Client: My target is a LON peptidase substrate-binding domain-containing protein from Rhodococcus sp. D2-41.

Its sequence, possibly a single domain, is: MSFPLPVPADPLPMFPLERTALPDEGLTLNVFEPRFHALVQDCLDAWSERPRFGVVLIERGSEVGGGEVRTDIGTIVEICSTRKHSCGRLTLDAVVCERIRVRSWLDDDPYPRALVEGWPDQPTGGVSPEDLMTLEFKLRLLDDRMDELAFKRSTSAPIMPTTVDLWGEPGAKLLQLARELPMGDSDRQRVLSAPGAAERVRVLCEILDSGIEQLEFWLSVP

My starting minibinder, 64 residues long, is: MSETEKAFKVLKDIFESAEDPADVDFEKAVKYYRENGLFEELGVDEKILRNAYLWYLVQIPPRQ

Folding the sequences together gives this model.
Amino acid sequence: MSFPLPVPADPLPMFPLERTALPDEGLTLNVFEPRFHALVQDCLDAWSERPRFGVVLIERGSEVGGGEVRTDIGTIVEICSTRKHSCGRLTLDAVVCERIRVRSWLDDDPYPRALVEGWPDQPTGGVSPEDLMTLEFKLRLLDDRMDELAFKRSTSAPIMPTTVDLWGEPGAKLLQLARELPMGDSDRQRVLSAPGAAERVRVLCEILDSGIEQLEFWLSVP
Amino acid sequence: MSETEKAFKVLKDIFESAEDPADVDFEKAVKYYRENGLFEELGVDEKILRNAYLWYLVQIPPRQ
């Protein structure tokens, strides 16, 4: 897999989503709106071997004072295939690639567009051994609470990671970990938006603490 | 849509139909889905739904 490509100087087509797309995820979209059909067609018509657009999470809760709020850290996705259905709907499969930061939004024409820049992890600071030990302790604690709840509910616990290999690129490995943990899109966005590995491990620990508290609540329910 | 994503949509429907998520009787909901052929209709494997169940509980806030 070839990463990263230079971010284009021209406006990038953008597809705001109600989910956070994390690097290396597969993404399947069902496209029914004409403006997003146009987005897909324009990406394919660019004669690129790697047709690409940007995605960002839509935040809802911004109706006070005006329209929808979009996050400004997102990812580039590369279209792998498209399928047209007999009803005219389009399904596309894509792979999520590198992070981007939105510098400015343009007026829709007809789909959202933005000037973006690549947003690689900051090169400062790694994950300290202490932070790694704390992360793995919290992973094991979450797993233990899952097992306890599964027993109480007469069900099986899902498999989750309890150790983390950060060799090489710790920031990317922490994003991979986020893909494997039970978190909602808001939490996934927090992990994605962290500027580098040191911040990302702290965010993950906070998310794990919240998950542990959530499981402890469910364990207290008769 | 992956089977896991379908399972989360089913879980969302089950838990959001209740005023308080703590009041949801998951086994009763699964029985209802099974008896009415809803797993086959929705293309969701009951085992995958059960595996996703605890993951889903971690994500929903308590009603407070």

What is the site like?

Consultant: It is largely hydrophobic, formed by target helix residues such as M146, L215 and W218 and loop residues such as P158, P182 and M183. The binder covers it mainly with helix 4, using L54, W55, L57 and V58. Binder Y53 hydrogen bonds to target R153, and binder E5 forms a salt bridge with target R19. All structures and outcomes here are computed, with no experiment behind them.

Client: What does the replacement Q59R do?

Consultant: It is predicted to be neutral. Q59, in helix 4, rests against target P182 and M183, whereas arginine only grazes them and G184. Binder W55 and V58 also lose some packing, apparently at little cost. The starting design remains the parent sequence, the best so far, on which mutants are built and judged.

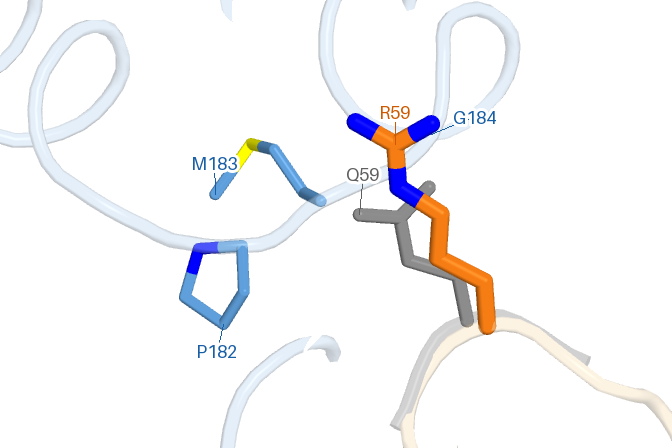
Q59R is shown near target P182, M183 and G184, with the old side chain gray, the new one orange and target residues blue. These views use one predicted model apiece and draw its polar contacts as dashes; only those that persist from model to model count as bonds in the text.

Client: What about Y53D/L57I?

Consultant: The predicted effect is negative, so the parent sequence stays. In helix 4, Y53 hydrogen bonds to target R153, while L57 lies against target W218 and hydrogen bonds to it through the backbone. The mutant cannot be placed reliably. Aspartate may lack the reach, or beta-branched isoleucine may suit the helix poorly, but their effects cannot be separated.

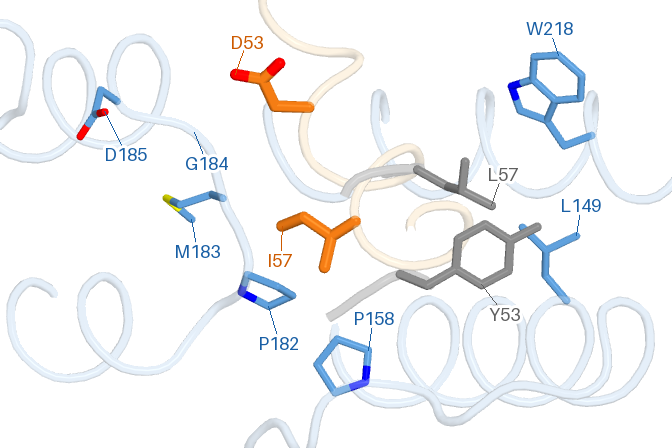
Y53D/L57I is shown with target residues including L149, P158 and W218.

Client: And R50N?

Consultant: This mutant scores about level with the parent sequence and is not kept. R50, in helix 4, only brushes target T155 and S156, and asparagine still brushes T155, so little changes at the interface.

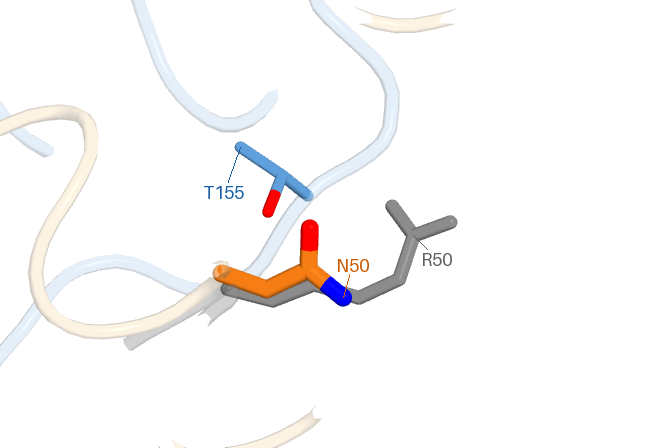
R50N is shown beside target T155.

Client: How does N51W/V58Q fare?

Consultant: It is expected to hurt and is dropped. In helix 4, N51 skims target S156 and P158, while V58 nestles among target M146, P182 and L215. No dependable pose emerges for the mutant. A polar amide plausibly suits that greasy patch poorly, though the bulky tryptophan could also be responsible.

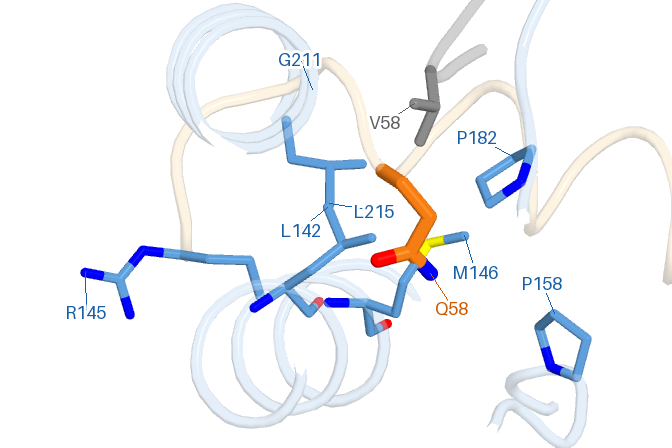
V58Q is laid onto the earlier design's pose, near target M146, P182 and L215.

Client: What happens with A22I/Q59F?

Consultant: The modelled interaction gets stronger, and this becomes the parent sequence. In a binder loop, I22 keeps alanine's contact with target V221 and adds F217. F59 keeps target P182 and M183 and reaches I207. Binder V58 trades target P182 for G211, binder P21 leaves target W218, and binder I60 loses its backbone hydrogen bond to target Q214. Wider hydrophobic coverage probably outweighs those losses, although neither replacement can be credited alone.

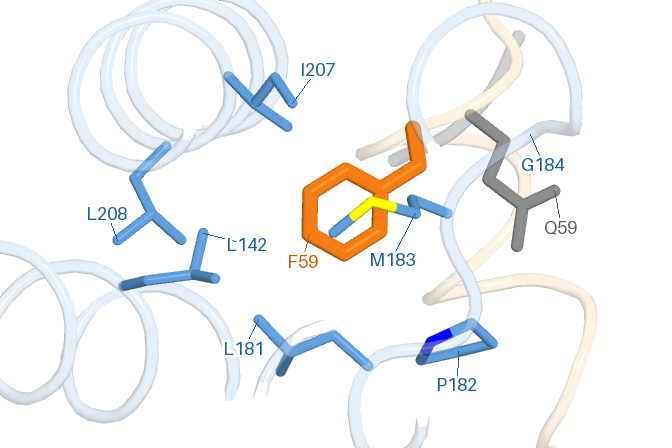
Q59F is shown with target residues including P182, M183 and I207.

Client: What does W55Y do?

Consultant: It is predicted to be beneficial and is carried forward. At this helix 4 position, tyrosine retains target M146, P158 and P182 but gives up M160 and L181. Meanwhile, binder Y53 gains packing against target T155, and binder F59 against target L142. The smaller ring may let its neighbours settle more closely.

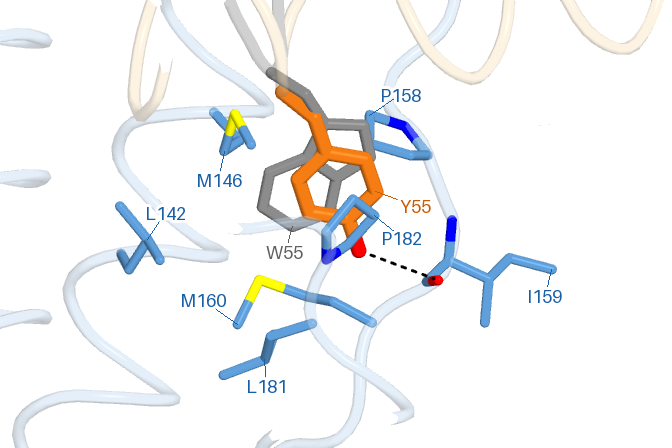
W55Y is shown among target M146, P158, M160, L181 and P182.

Client: What about R50N on this parent sequence?

Consultant: Here it scores below the parent sequence and is set aside. Arginine lightly touches target T155, and asparagine makes no lasting contact. So small a difference does not explain the result, but a replacement that is neutral in one background evidently need not be in another.

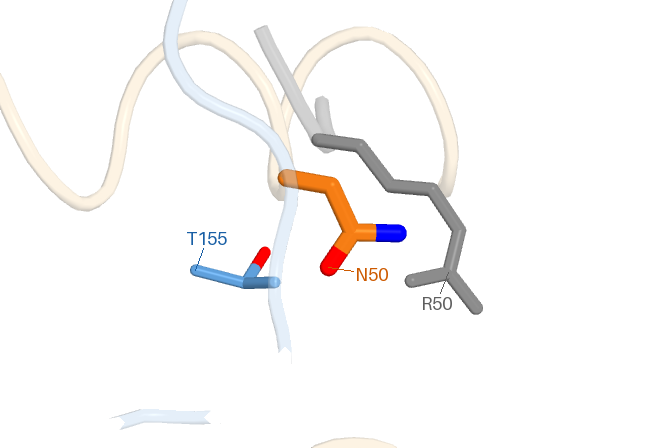
R50N is drawn with target T155.

Client: And E5D/N51D?

Consultant: The predicted effect is neutral, leaving the parent sequence unchanged. In helix 1, the shorter aspartate preserves the salt bridge to target R19. Position 51 goes from packing against target P158 to grazing it, and binder V58 loses target M146, with no evident net penalty.

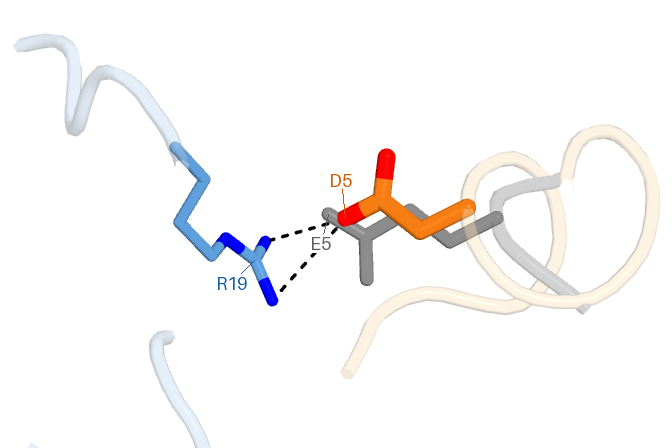
E5D is shown beside target R19.

Client: How does E27V/L57V compare?

Consultant: It scores far below the parent sequence and is discarded. E27, in helix 2, hardly meets target S154 and T155, whereas L57 has both packing and a backbone hydrogen bond with target W218. The mutant's pose is uncertain. Both mutants with a beta-branched residue at 57 fare poorly, which suggests that leucine matters, but each carries a second replacement.

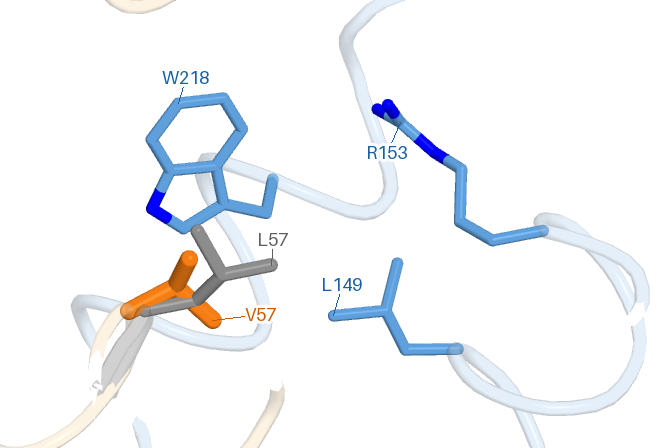
L57V is shown with target L149, R153 and W218.

Client: What comes of Y55L?

Consultant: The modelled interaction gets weaker, so Y55 stays. Leucine still meets target P158 and P182 but misses M146. Binder F59 also shifts from target I207 toward M160 and P182. An aromatic ring seems to span this patch better than a smaller aliphatic side chain.

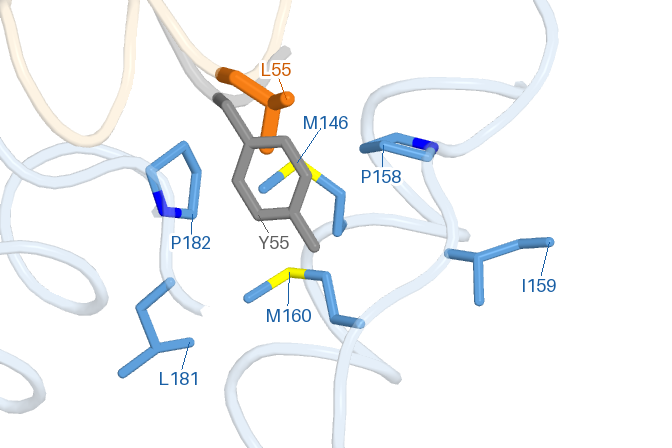
Y55L is shown near target M146, P158, M160 and P182.

Client: What about Y53K?

Consultant: It is predicted to be strongly deleterious and is not adopted. Tyrosine hydrogen bonds to target R153 and leans on T155, while the lysine mutant has no trustworthy pose. This single replacement pins the loss on position 53, probably because it removes the ring and brings a positive charge near an arginine.

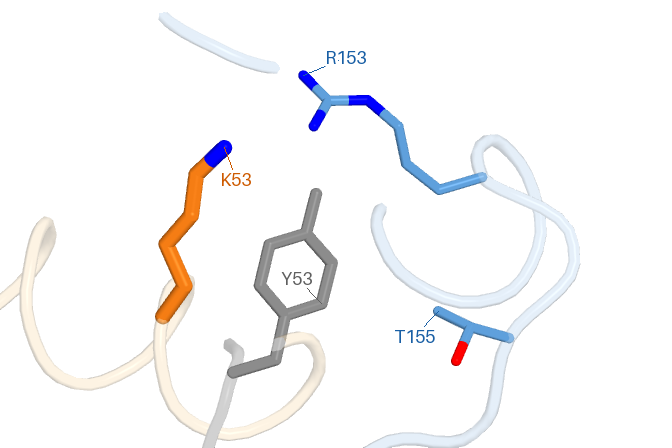
Y53K is shown beside target R153 and T155.

Client: And Y55I/F59L?

Consultant: That pair is expected to hurt badly, and the parent sequence stands. Like leucine, I55 keeps target P158 and P182 but loses M146. L59 touches target P182 and M183 without reaching L142 or I207 as phenylalanine does. Binder F8, Y53 and L54 also lose packing, and a new hydrogen bond from binder N51 to target S156 apparently cannot compensate. Removing both rings likely leaves the site underfilled.

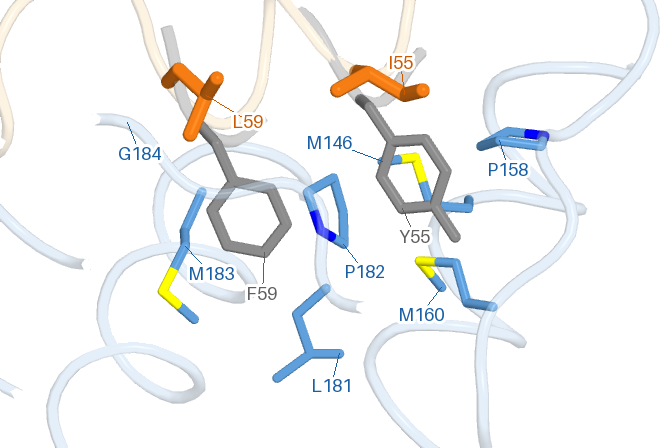
Y55I/F59L is shown with target residues including M146, P158, P182 and M183.

Client: What is the effect of E5Q?

Consultant: It is predicted to be neutral, so the parent sequence keeps E5. The uncharged glutamine gives up the salt bridge to target R19 and only skims R19, D185 and R188. Elsewhere, binder F59 picks up target G211, and binder I60 picks up target M183. Either the salt bridge contributes little or the added packing offsets its loss.

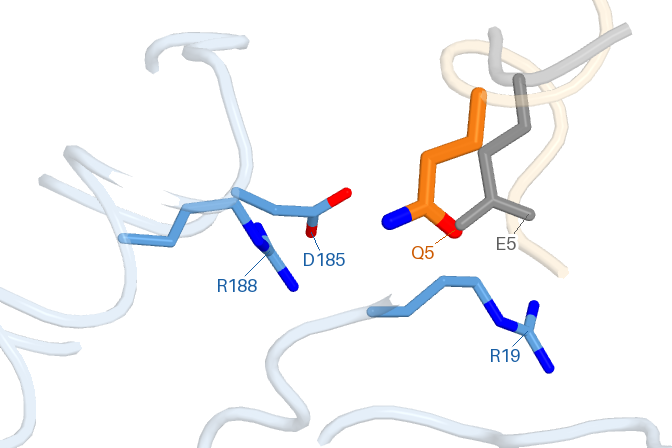
E5Q is shown near target R19, D185 and R188.

Client: How does Y55W/P61M do?

Consultant: The predicted effect is positive, making this the parent sequence. W55 regains target M160 and L181. In the binder loop after helix 4, M61 lies against target W218, whereas proline meets Q214. Binder F59 adds target G211, and binder I60 adds target M183. Since tyrosine scores above tryptophan in the earlier comparison, methionine may supply the gain or the two may cooperate, but no mutant isolates P61M.

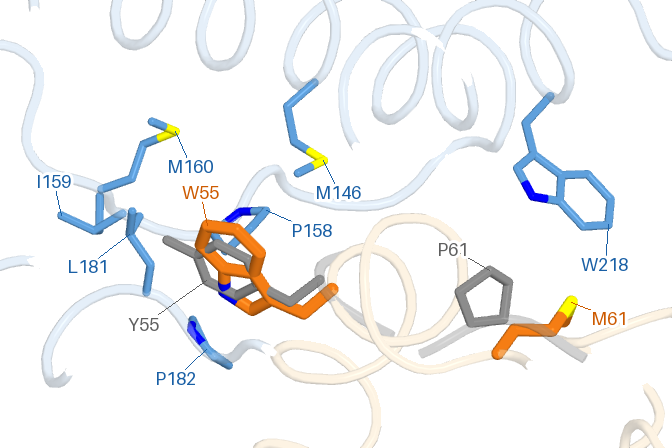
Y55W/P61M is shown with target residues including M146, M160, L181 and W218.

Client: What about F59K/M61L?

Consultant: The modelled interaction gets much weaker, and the mutant is not kept. F59 sits among target L142, M183, I207 and G211. Lysine exchanges that packing for a salt bridge with target D187 and a hydrogen bond to the backbone of I207. L61 still rests on target W218, as methionine does, and binder W55 gains target L142. The new polar contacts probably cannot make up for the lost hydrophobic ring, though M61L may share the blame.

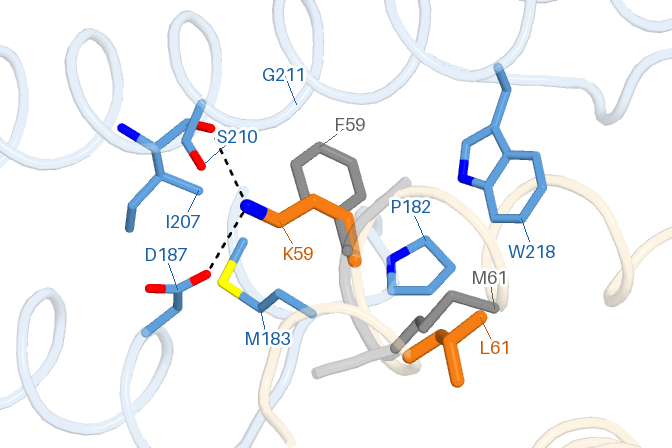
F59K/M61L is shown with target residues including M183, D187, I207 and W218.

Client: Which design comes out best overall?

Consultant: The Y55W/P61M mutant does. It scores far above the starting design, and its interface is predicted with confidence. Because position 55 returns to tryptophan, its net replacements are A22I/Q59F/P61M.

Its sequence is: MSETEKAFKVLKDIFESAEDPIDVDFEKAVKYYRENGLFEELGVDEKILRNAYLWYLVFIMPRQ

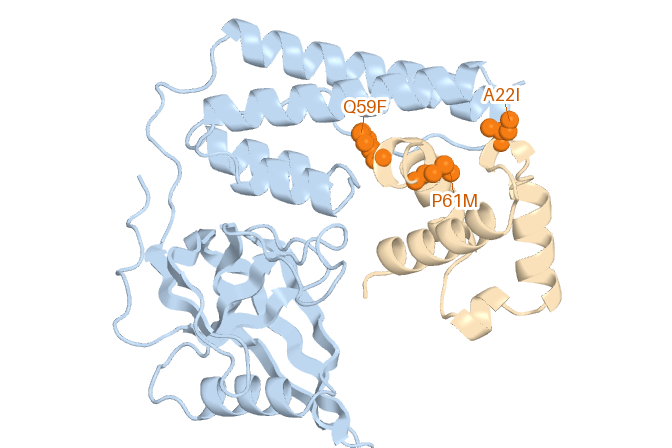
The final complex is shown with the target pale blue, the binder pale orange and the side chains of A22I/Q59F/P61M as orange spheres.

Client: So what does this target want from a binder?

Consultant: The predictions favor a broad hydrophobic face on binder helix 4. That means an aromatic residue at 55, tryptophan or tyrosine depending on the background, spanning target M146, P158 and P182, and phenylalanine at 59 reaching target L142, M183 and I207. Binder L54 and V58 add aliphatic packing around target M146, tyrosine at 53 pairs with target R153, and leucine at 57 holds target W218. Nonpolar loop residues, binder I22 and M61, extend the coverage over target F217, W218 and V221, though neither is tested alone. Position 5 is more forgiving, accepting aspartate or glutamine.

The predictions disfavor a charged residue at 53, a smaller aliphatic one at 55 and, in one background, asparagine at 50. With less certainty, since the evidence comes from paired replacements, they also argue against beta-branched residues at 57, a polar one at 58, and giving up the ring at 59, even in exchange for a salt bridge.